Substitutions in a minibinder against a ferritin/DPS domain protein

The target is a ferritin/DPS domain-containing protein from Nitrospirota.

Target sequence: MKNKEIIDLLNQDLTGEIEAILIYMRNSFVTSQCKPSRTMEEIAKDEMRHAEKLSEMIVDLGGVPSMLHKELDFGQRGVKGYLKKLVSLEKGAIAMYKDHIEKIPDKKIRKLLTHILHEEEEHLEEFTELLKQM

Starting binder sequence: GLSEPERQQEAIKVLIQLFFAIFKLKRAKNSGDDDDDDEIKKLRKKIKKLLKKLKKLVPDGEYNEYVDVVRQMLAR

Computed backbone of the complex, before any changes:
Amino acid sequence: MKNKEIIDLLNQDLTGEIEAILIYMRNSFVTSQCKPSRTMEEIAKDEMRHAEKLSEMIVDLGGVPSMLHKELDFGQRGVKGYLKKLVSLEKGAIAMYKDHIEKIPDKKIRKLLTHILHEEEEHLEEFTELLKQM
Amino acid sequence: GLSEPERQQEAIKVLIQLFFAIFKLKRAKNSGDDDDDDEIKKLRKKIKKLLKKLKKLVPDGEYNEYVDVVRQMLAR
């Protein structure tokens, strides 16, 4: 796999992270219930660290980090709708990272993506547990 | 100036700094401490400066979406 192909996959990852930052941050601030709002905020900080790490890796490979993202969808109005949207995003991220880890041969990159994948799996559990409590 | 990769990497850092400044602003507004009025004023200036910097680093379409998100956050 050539660096250009790896950079494209990492930019798909980065684009997803920027989408998550924007949605999680906005949903956190418009959510009045303290525990869901705080959870969205803390998880958004994780996504910011992911975005920084991915950006660094892309530049190290000679690529250009992308800040393009899909049109934002915050979910149905209300904390339950927001949490359902966040669960959907975490499931999508998990599937994407698993696919990229399988395709990318570079061990340093796979180690980074595996670390991020484990954090996304934790995020899914946290949002799912909150959703059960609704 | 900055190369294209460096400009985009800087844009991501500025976006993150922007959201951390907004977090700090939320905390300062919730504290109720009179000394926090000066901190709130400084944070509002910092947020405005970071938005201007971001405008120079990203295309208008993405910038407008970032501003819309920030407005929704600050309306609370």

All structures and effects on binding described here are computer predictions, not measurements.

The K26→I + E62→Y design is compared with the parent sequence, here the starting binder, and its predicted binding is worse. Binder I26 keeps the lysine's contact with target F29. Y62 still lies against target L68 and now reaches H69, but binder E65 loses its hydrogen bond to H69, and binder Y66 bonds to that histidine instead of the target's M67 backbone. Disturbing these bonds may be the cost.

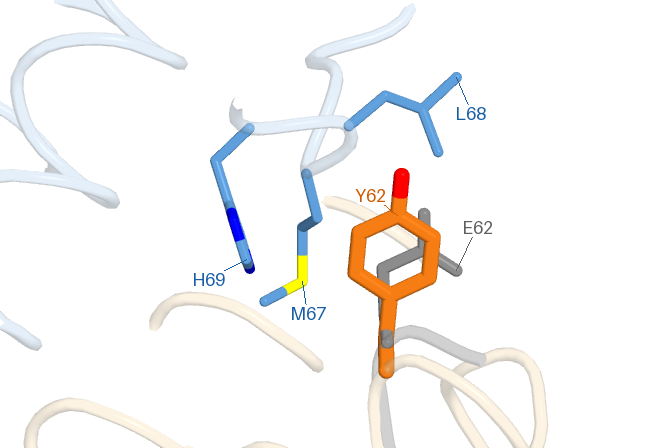
E62→Y beside target M67, L68 and H69, with the old side chain gray, the new one orange and target residues blue. Dashes in these pictures mark polar contacts in a single prediction; the text goes by what most predictions agree on, which may be fewer bonds.

The K26→R + R27→D design may well bind the target more tightly than the parent sequence. Where lysine only rested against target F29, the arginine's guanidinium group adds hydrogen bonds to target S28 and S37 and a salt bridge with E41. D27 makes no lasting contact, but removes a positive charge close to target R38. Either change could help, and both are carried forward into the new parent sequence.

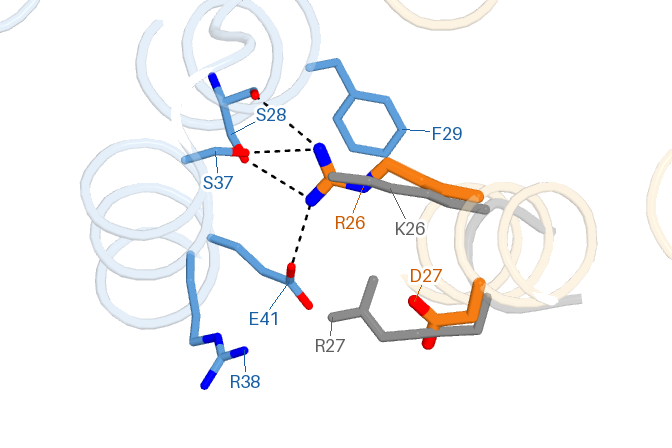
K26→R + R27→D with target S28, F29, S37, R38 and E41.

Carrying Q8→N + F19→I, the design is probably a weaker binder than the parent sequence. In the binder's first helix, F19 lies across a hydrophobic patch of target I21, L22, M25 and M48, and the smaller isoleucine reaches only the methionines. N8 gains a hydrogen bond to the target's P65 backbone, which apparently does not make up for the lost packing.

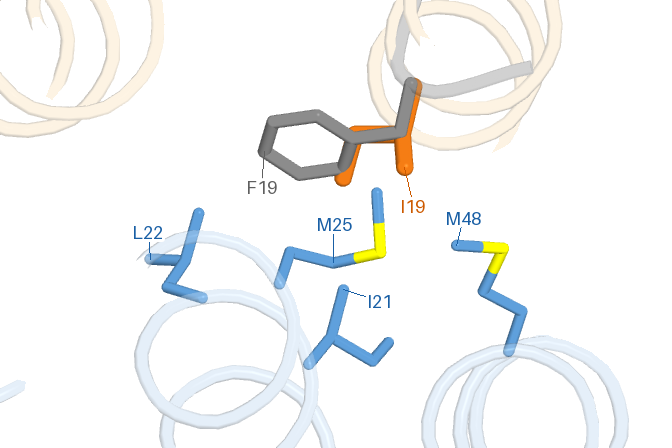
F19→I with target I21, L22, M25 and M48.

With Q8→F + Q9→H + F19→E + I22→K, the modelled complex seems far more loosely bound. No reliable binding arrangement emerges, so the new contacts are unknown. Binder F19 and I22 covered the hydrophobic patch and target F29, and burying charges there would be costly, although no single substitution can be blamed.

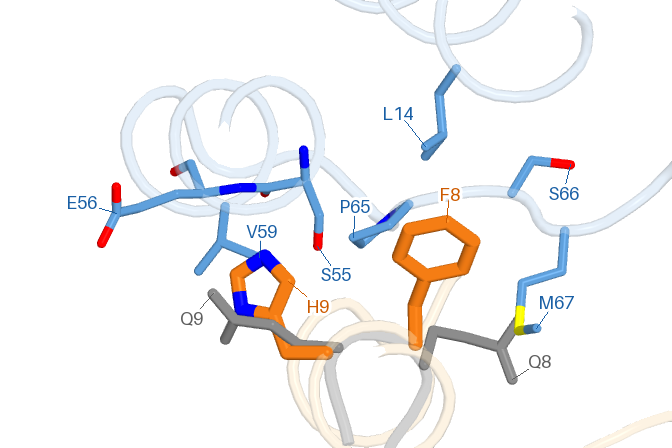
Q8→F + Q9→H, laid onto the parent's pose, with target L14, S55, E56, V59 and P65 to M67.

Compared with the parent sequence, the Q9→T + Y66→D design shows a large loss of predicted affinity. T9, like the glutamine, only grazes the target. In the binder's third helix, Y66 packed against target L22 and M67; aspartate hydrogen-bonds to H69 but gives up M67, and binder Q72 loses hold of target R26. A short, charged side chain is plausibly a poor cover for this greasy surface.

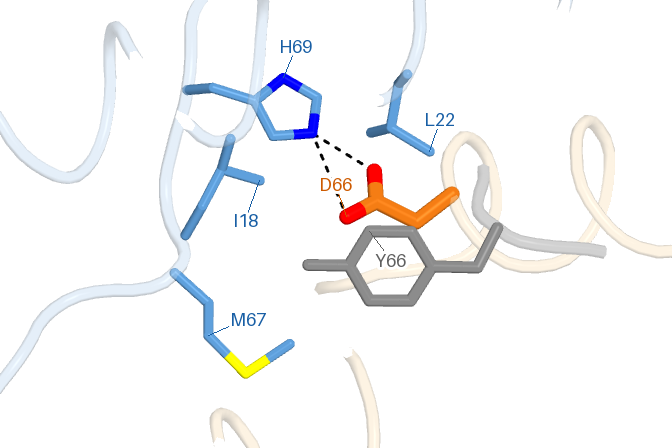
Y66→D with target I18, L22, M67 and H69.

The P5→I + A11→Y + K13→A + R76→I design should, by prediction, bind much less tightly than the parent sequence. Binder residue 5 moves from target V64 to V59, A13 drops a faint contact with E52, and I76 reaches F29 and V30. Y11 touches target I18 and M67, but binder I12 and L15 both lose M67, suggesting that the bulky ring crowds out its neighbors.

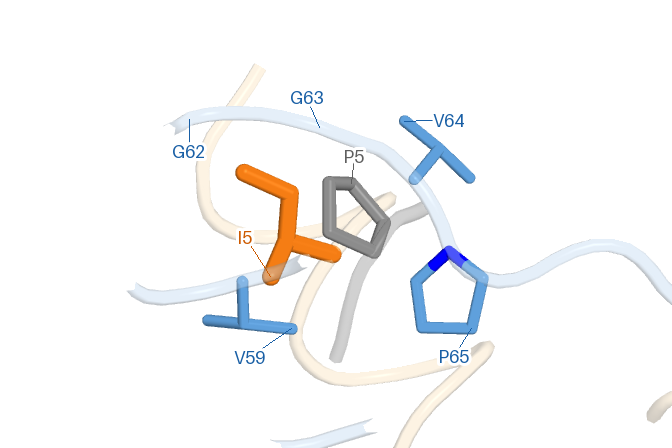
P5→I with target V59 and G62 to P65.

When E4→D + F19→I + E62→S + E65→K is set against the parent sequence, binding is predicted to be far worse. Binder D4 and K65 keep their contacts with target V64 and H69. However, I19 again misses target I21 and L22, and the short S62 barely reaches L68, so thinner packing at separate sites is a likely cause.

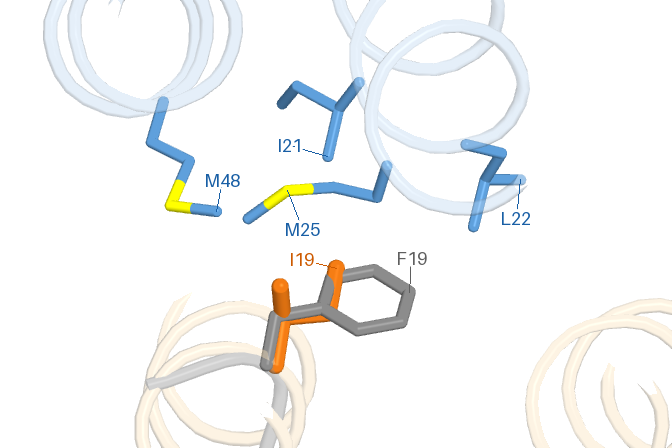
F19→I with target I21, L22, M25 and M48.

In the model, the P5→G + A11→L + F23→L + R76→L design may well bind less tightly than the parent sequence. G5 largely releases target V64, and L23 keeps target M25, F29 and E41 but not K45 or M48. L76 adds contact with F29 and V30. Enlarging binder residue 11 again coincides with I12 and L15 leaving target M67, strengthening the suspicion that space there is tight.

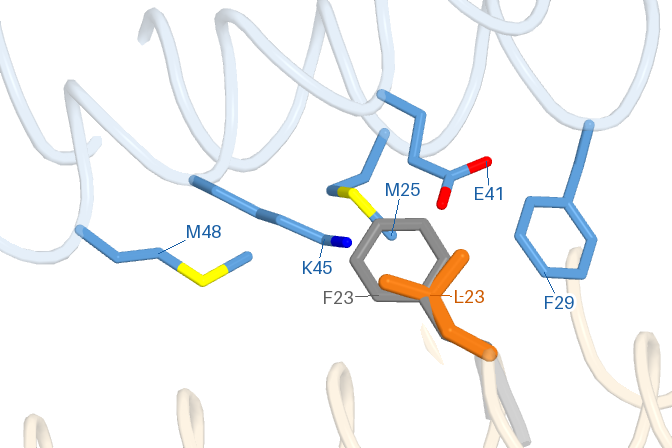
F23→L with target M25, F29, E41, K45 and M48.

Carrying K13→P + F19→L + E62→D + Y66→H, the design is expected to be a much weaker binder than the parent sequence. L19 loses target I21, H66 loses target L22, and D62 only brushes L68. Proline at binder position 13 may also distort the first helix, which would fit binder E4 and Q8 parting from target V64 and P65.

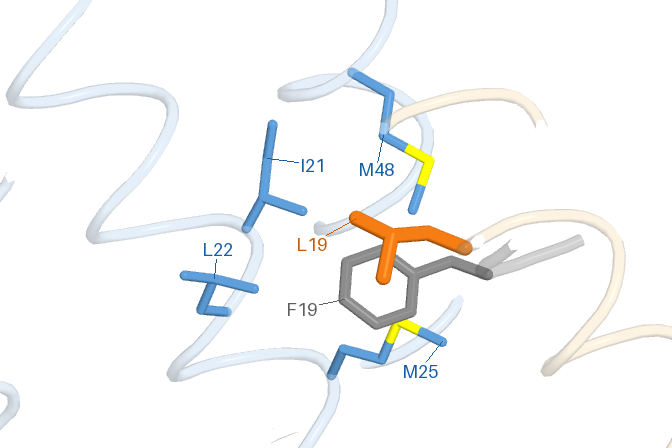
F19→L with target I21, L22, M25 and M48.

With Q72→V + R76→Y, the predicted complex seems about as tightly bound as before. Valine cannot keep the glutamine's hydrogen bond to target R26, while the terminal tyrosine settles on target F29 and V30, where arginine made no stable contact. The changes may cancel, or both may matter little. The parent sequence is retained.

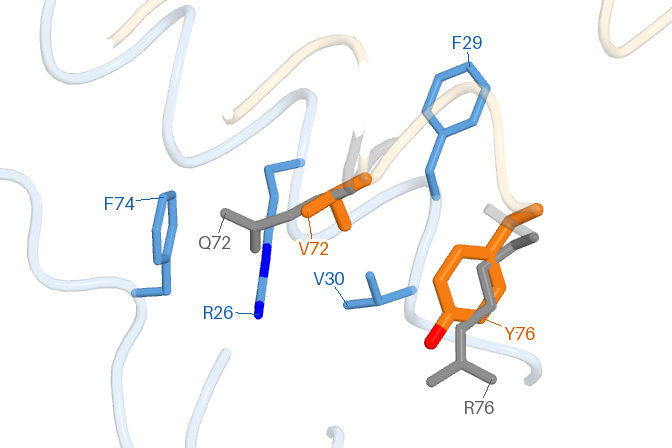
Q72→V + R76→Y with target R26, F29, V30 and F74.

Relative to the parent sequence, the F19→V + I22→V + F23→Y + Y66→W design shows a steep drop in computed affinity. V19 loses target I21 and M48, V22 loses F29, and Y23 shifts from E41, K45 and M48 toward target R26. The binder's own R26 loses its bonds to target S28. W66 makes broader contact than tyrosine, but this apparently cannot offset the losses along the first helix.

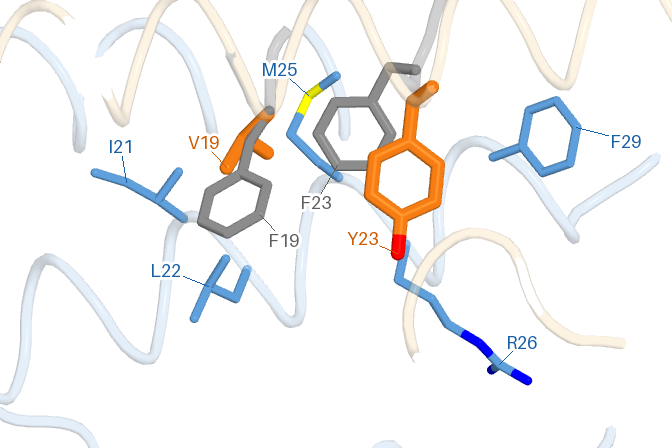
F23→Y + F19→V, with the old binder laid onto the new pose, beside target I21, L22, M25, R26 and F29.

The F23→Y + V69→T design is expected to bind far less tightly than the parent sequence. Y23 keeps the phenylalanine's contacts except target M48, and T69 keeps target L22 while adding target R26. These small shifts do not explain so large a loss. Each substitution introduces a hydroxyl beside hydrophobic residues, which may be costly to bury.

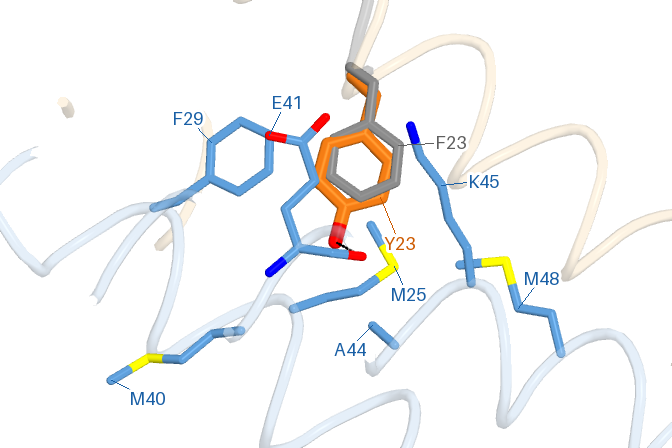
F23→Y with target M25, F29, M40, E41, A44, K45 and M48.

The F19→Y + I22→K + Y66→L + R76→T design, weighed against the parent sequence, has roughly equivalent predicted binding. Its pose, however, is different. Y19 leaves the hydrophobic patch for target R26 and F29, K22 loses F29, L66 keeps only M67, and T76 grazes target R77. The result therefore says little about whether these residues suit the original arrangement, and none is carried forward.

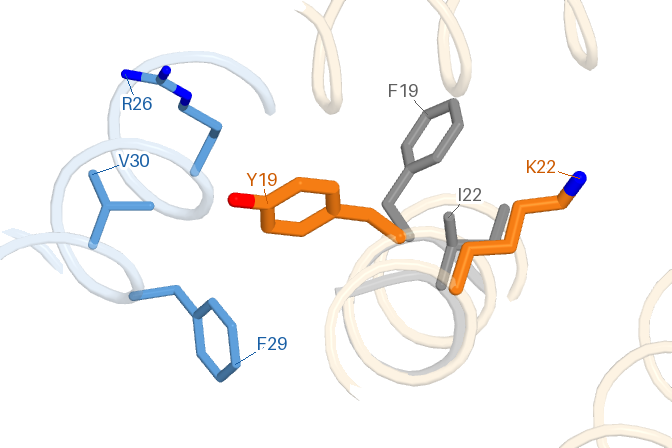
F19→Y + I22→K, with the old binder laid onto the new pose, beside target R26, F29 and V30.

The Q9→M + R76→N design may well bind as tightly as the parent sequence, according to the prediction. Methionine packs against target S55, E56 and V59, which glutamine only skimmed, and N76 touches target V30. Added contact at these positions seems to bring little, perhaps because they lie at the edges of the interface. The parent sequence stays.

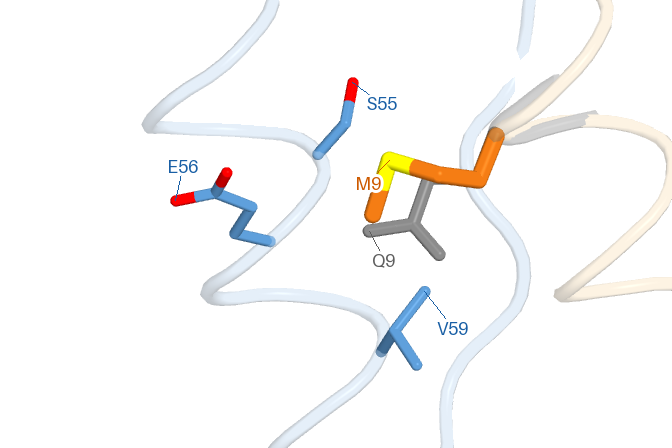
Q9→M with target S55, E56 and V59.

Carrying Q9→H + I12→N + E62→W + E65→K, the design is probably a far weaker binder than the parent sequence. Binder I12 packed against target L14 and M67, whereas polar N12 touches only P65. H9 gains contact with V59 and P65, and W62 with H69, but K65 loses H69 and binder E4 and Q8 detach. Losing the hydrophobic side chain at position 12 is one plausible cause.

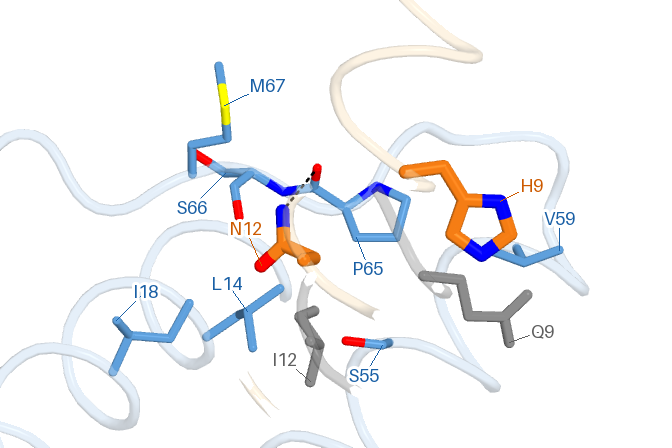
I12→N + Q9→H with target L14, I18, S55, V59 and P65 to M67.

With I12→L + F20→Y + I22→L + F23→I, the modelled complex seems more tightly bound. L12 keeps target M67 and trades L14 for A51 and E52. Y20 still lies on target K45 and M48, and binder L22 on F29. I23 retains M25, F29 and E41 but drops K45 and M48, just as leucine did, so a full aromatic ring appears unnecessary there. Better-fitting shapes may explain the gain, though no substitution is tested alone. All four enter the parent sequence.

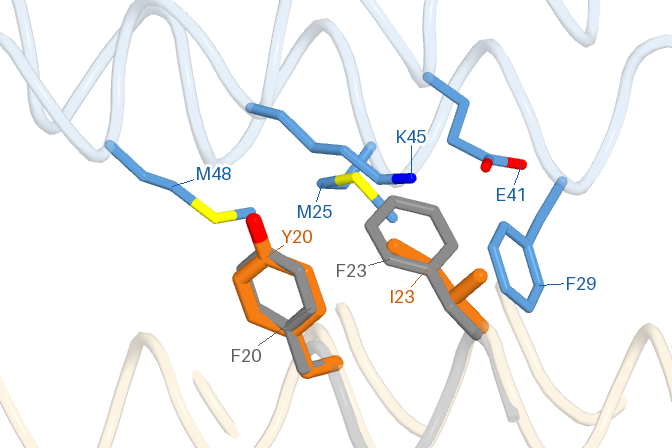
F23→I + F20→Y with target M25, F29, E41, K45 and M48.

Compared with this parent sequence, the P5→L + Q8→H + L12→A + E65→D design shows a loss of predicted affinity. L5 keeps target V64, H8 gains a hydrogen bond to the P65 backbone, and D65 keeps the bond to H69. Alanine at binder position 12, however, loses target A51, E52 and M67, and the resulting gap is the likeliest cost.

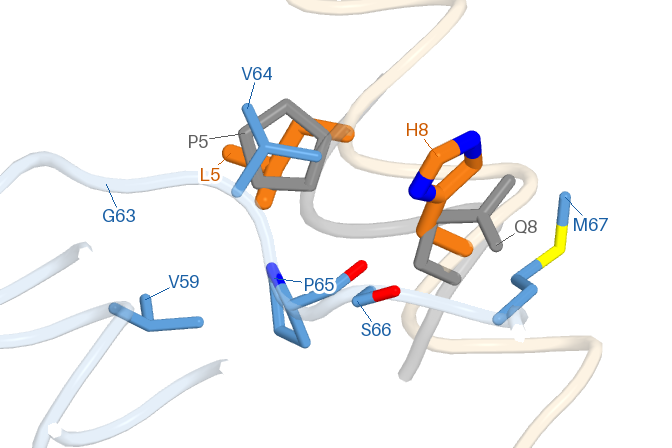
Q8→H + P5→L with target V59 and G63 to M67.

The best design overall, predicted to bind more tightly than the starting binder, combines K26→R + R27→D with I12→L + F20→Y + I22→L + F23→I.

Final binder sequence: GLSEPERQQEALKVLIQLFYALIKLRDAKNSGDDDDDDEIKKLRKKIKKLLKKLKKLVPDGEYNEYVDVVRQMLAR

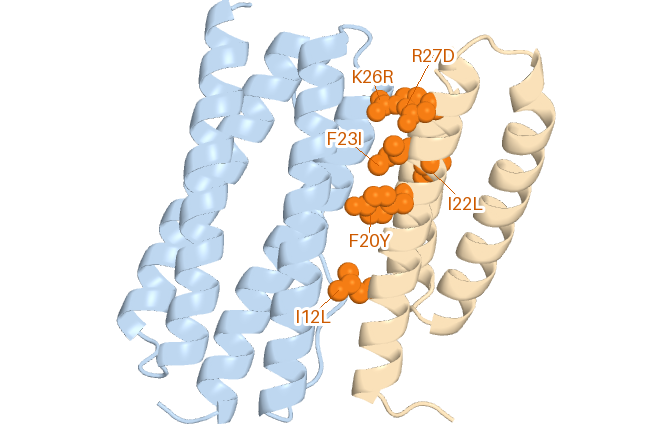
The final complex, with the target pale blue, the binder pale orange and the side chains that differ from the start as orange spheres.

Because every design changes several residues, the lessons for single positions are inferences. The predictions favor a hydrophobic face on the binder's first helix: leucine at 12 against target A51, E52 and M67, phenylalanine at 19 across I21, L22, M25 and M48, an aromatic at 20 on K45 and M48, and aliphatic residues at 22 and 23 around F29. Beyond that face, they favor arginine at 26 to engage target S28, S37 and E41, with aspartate replacing the positive charge at 27. Toward the other end of the binder, they favor keeping E62, E65 and Y66 near the target's M67 to H69 loop, and V69 and M73 near target R26.

The predictions disfavor bulk at binder position 11, small or polar residues at 12, aliphatic or charged replacements for F19, proline within the first helix, and tyrosine at 23, at least in the combinations tried. Extra contacts at positions 9 and 76 bring no clear predicted benefit.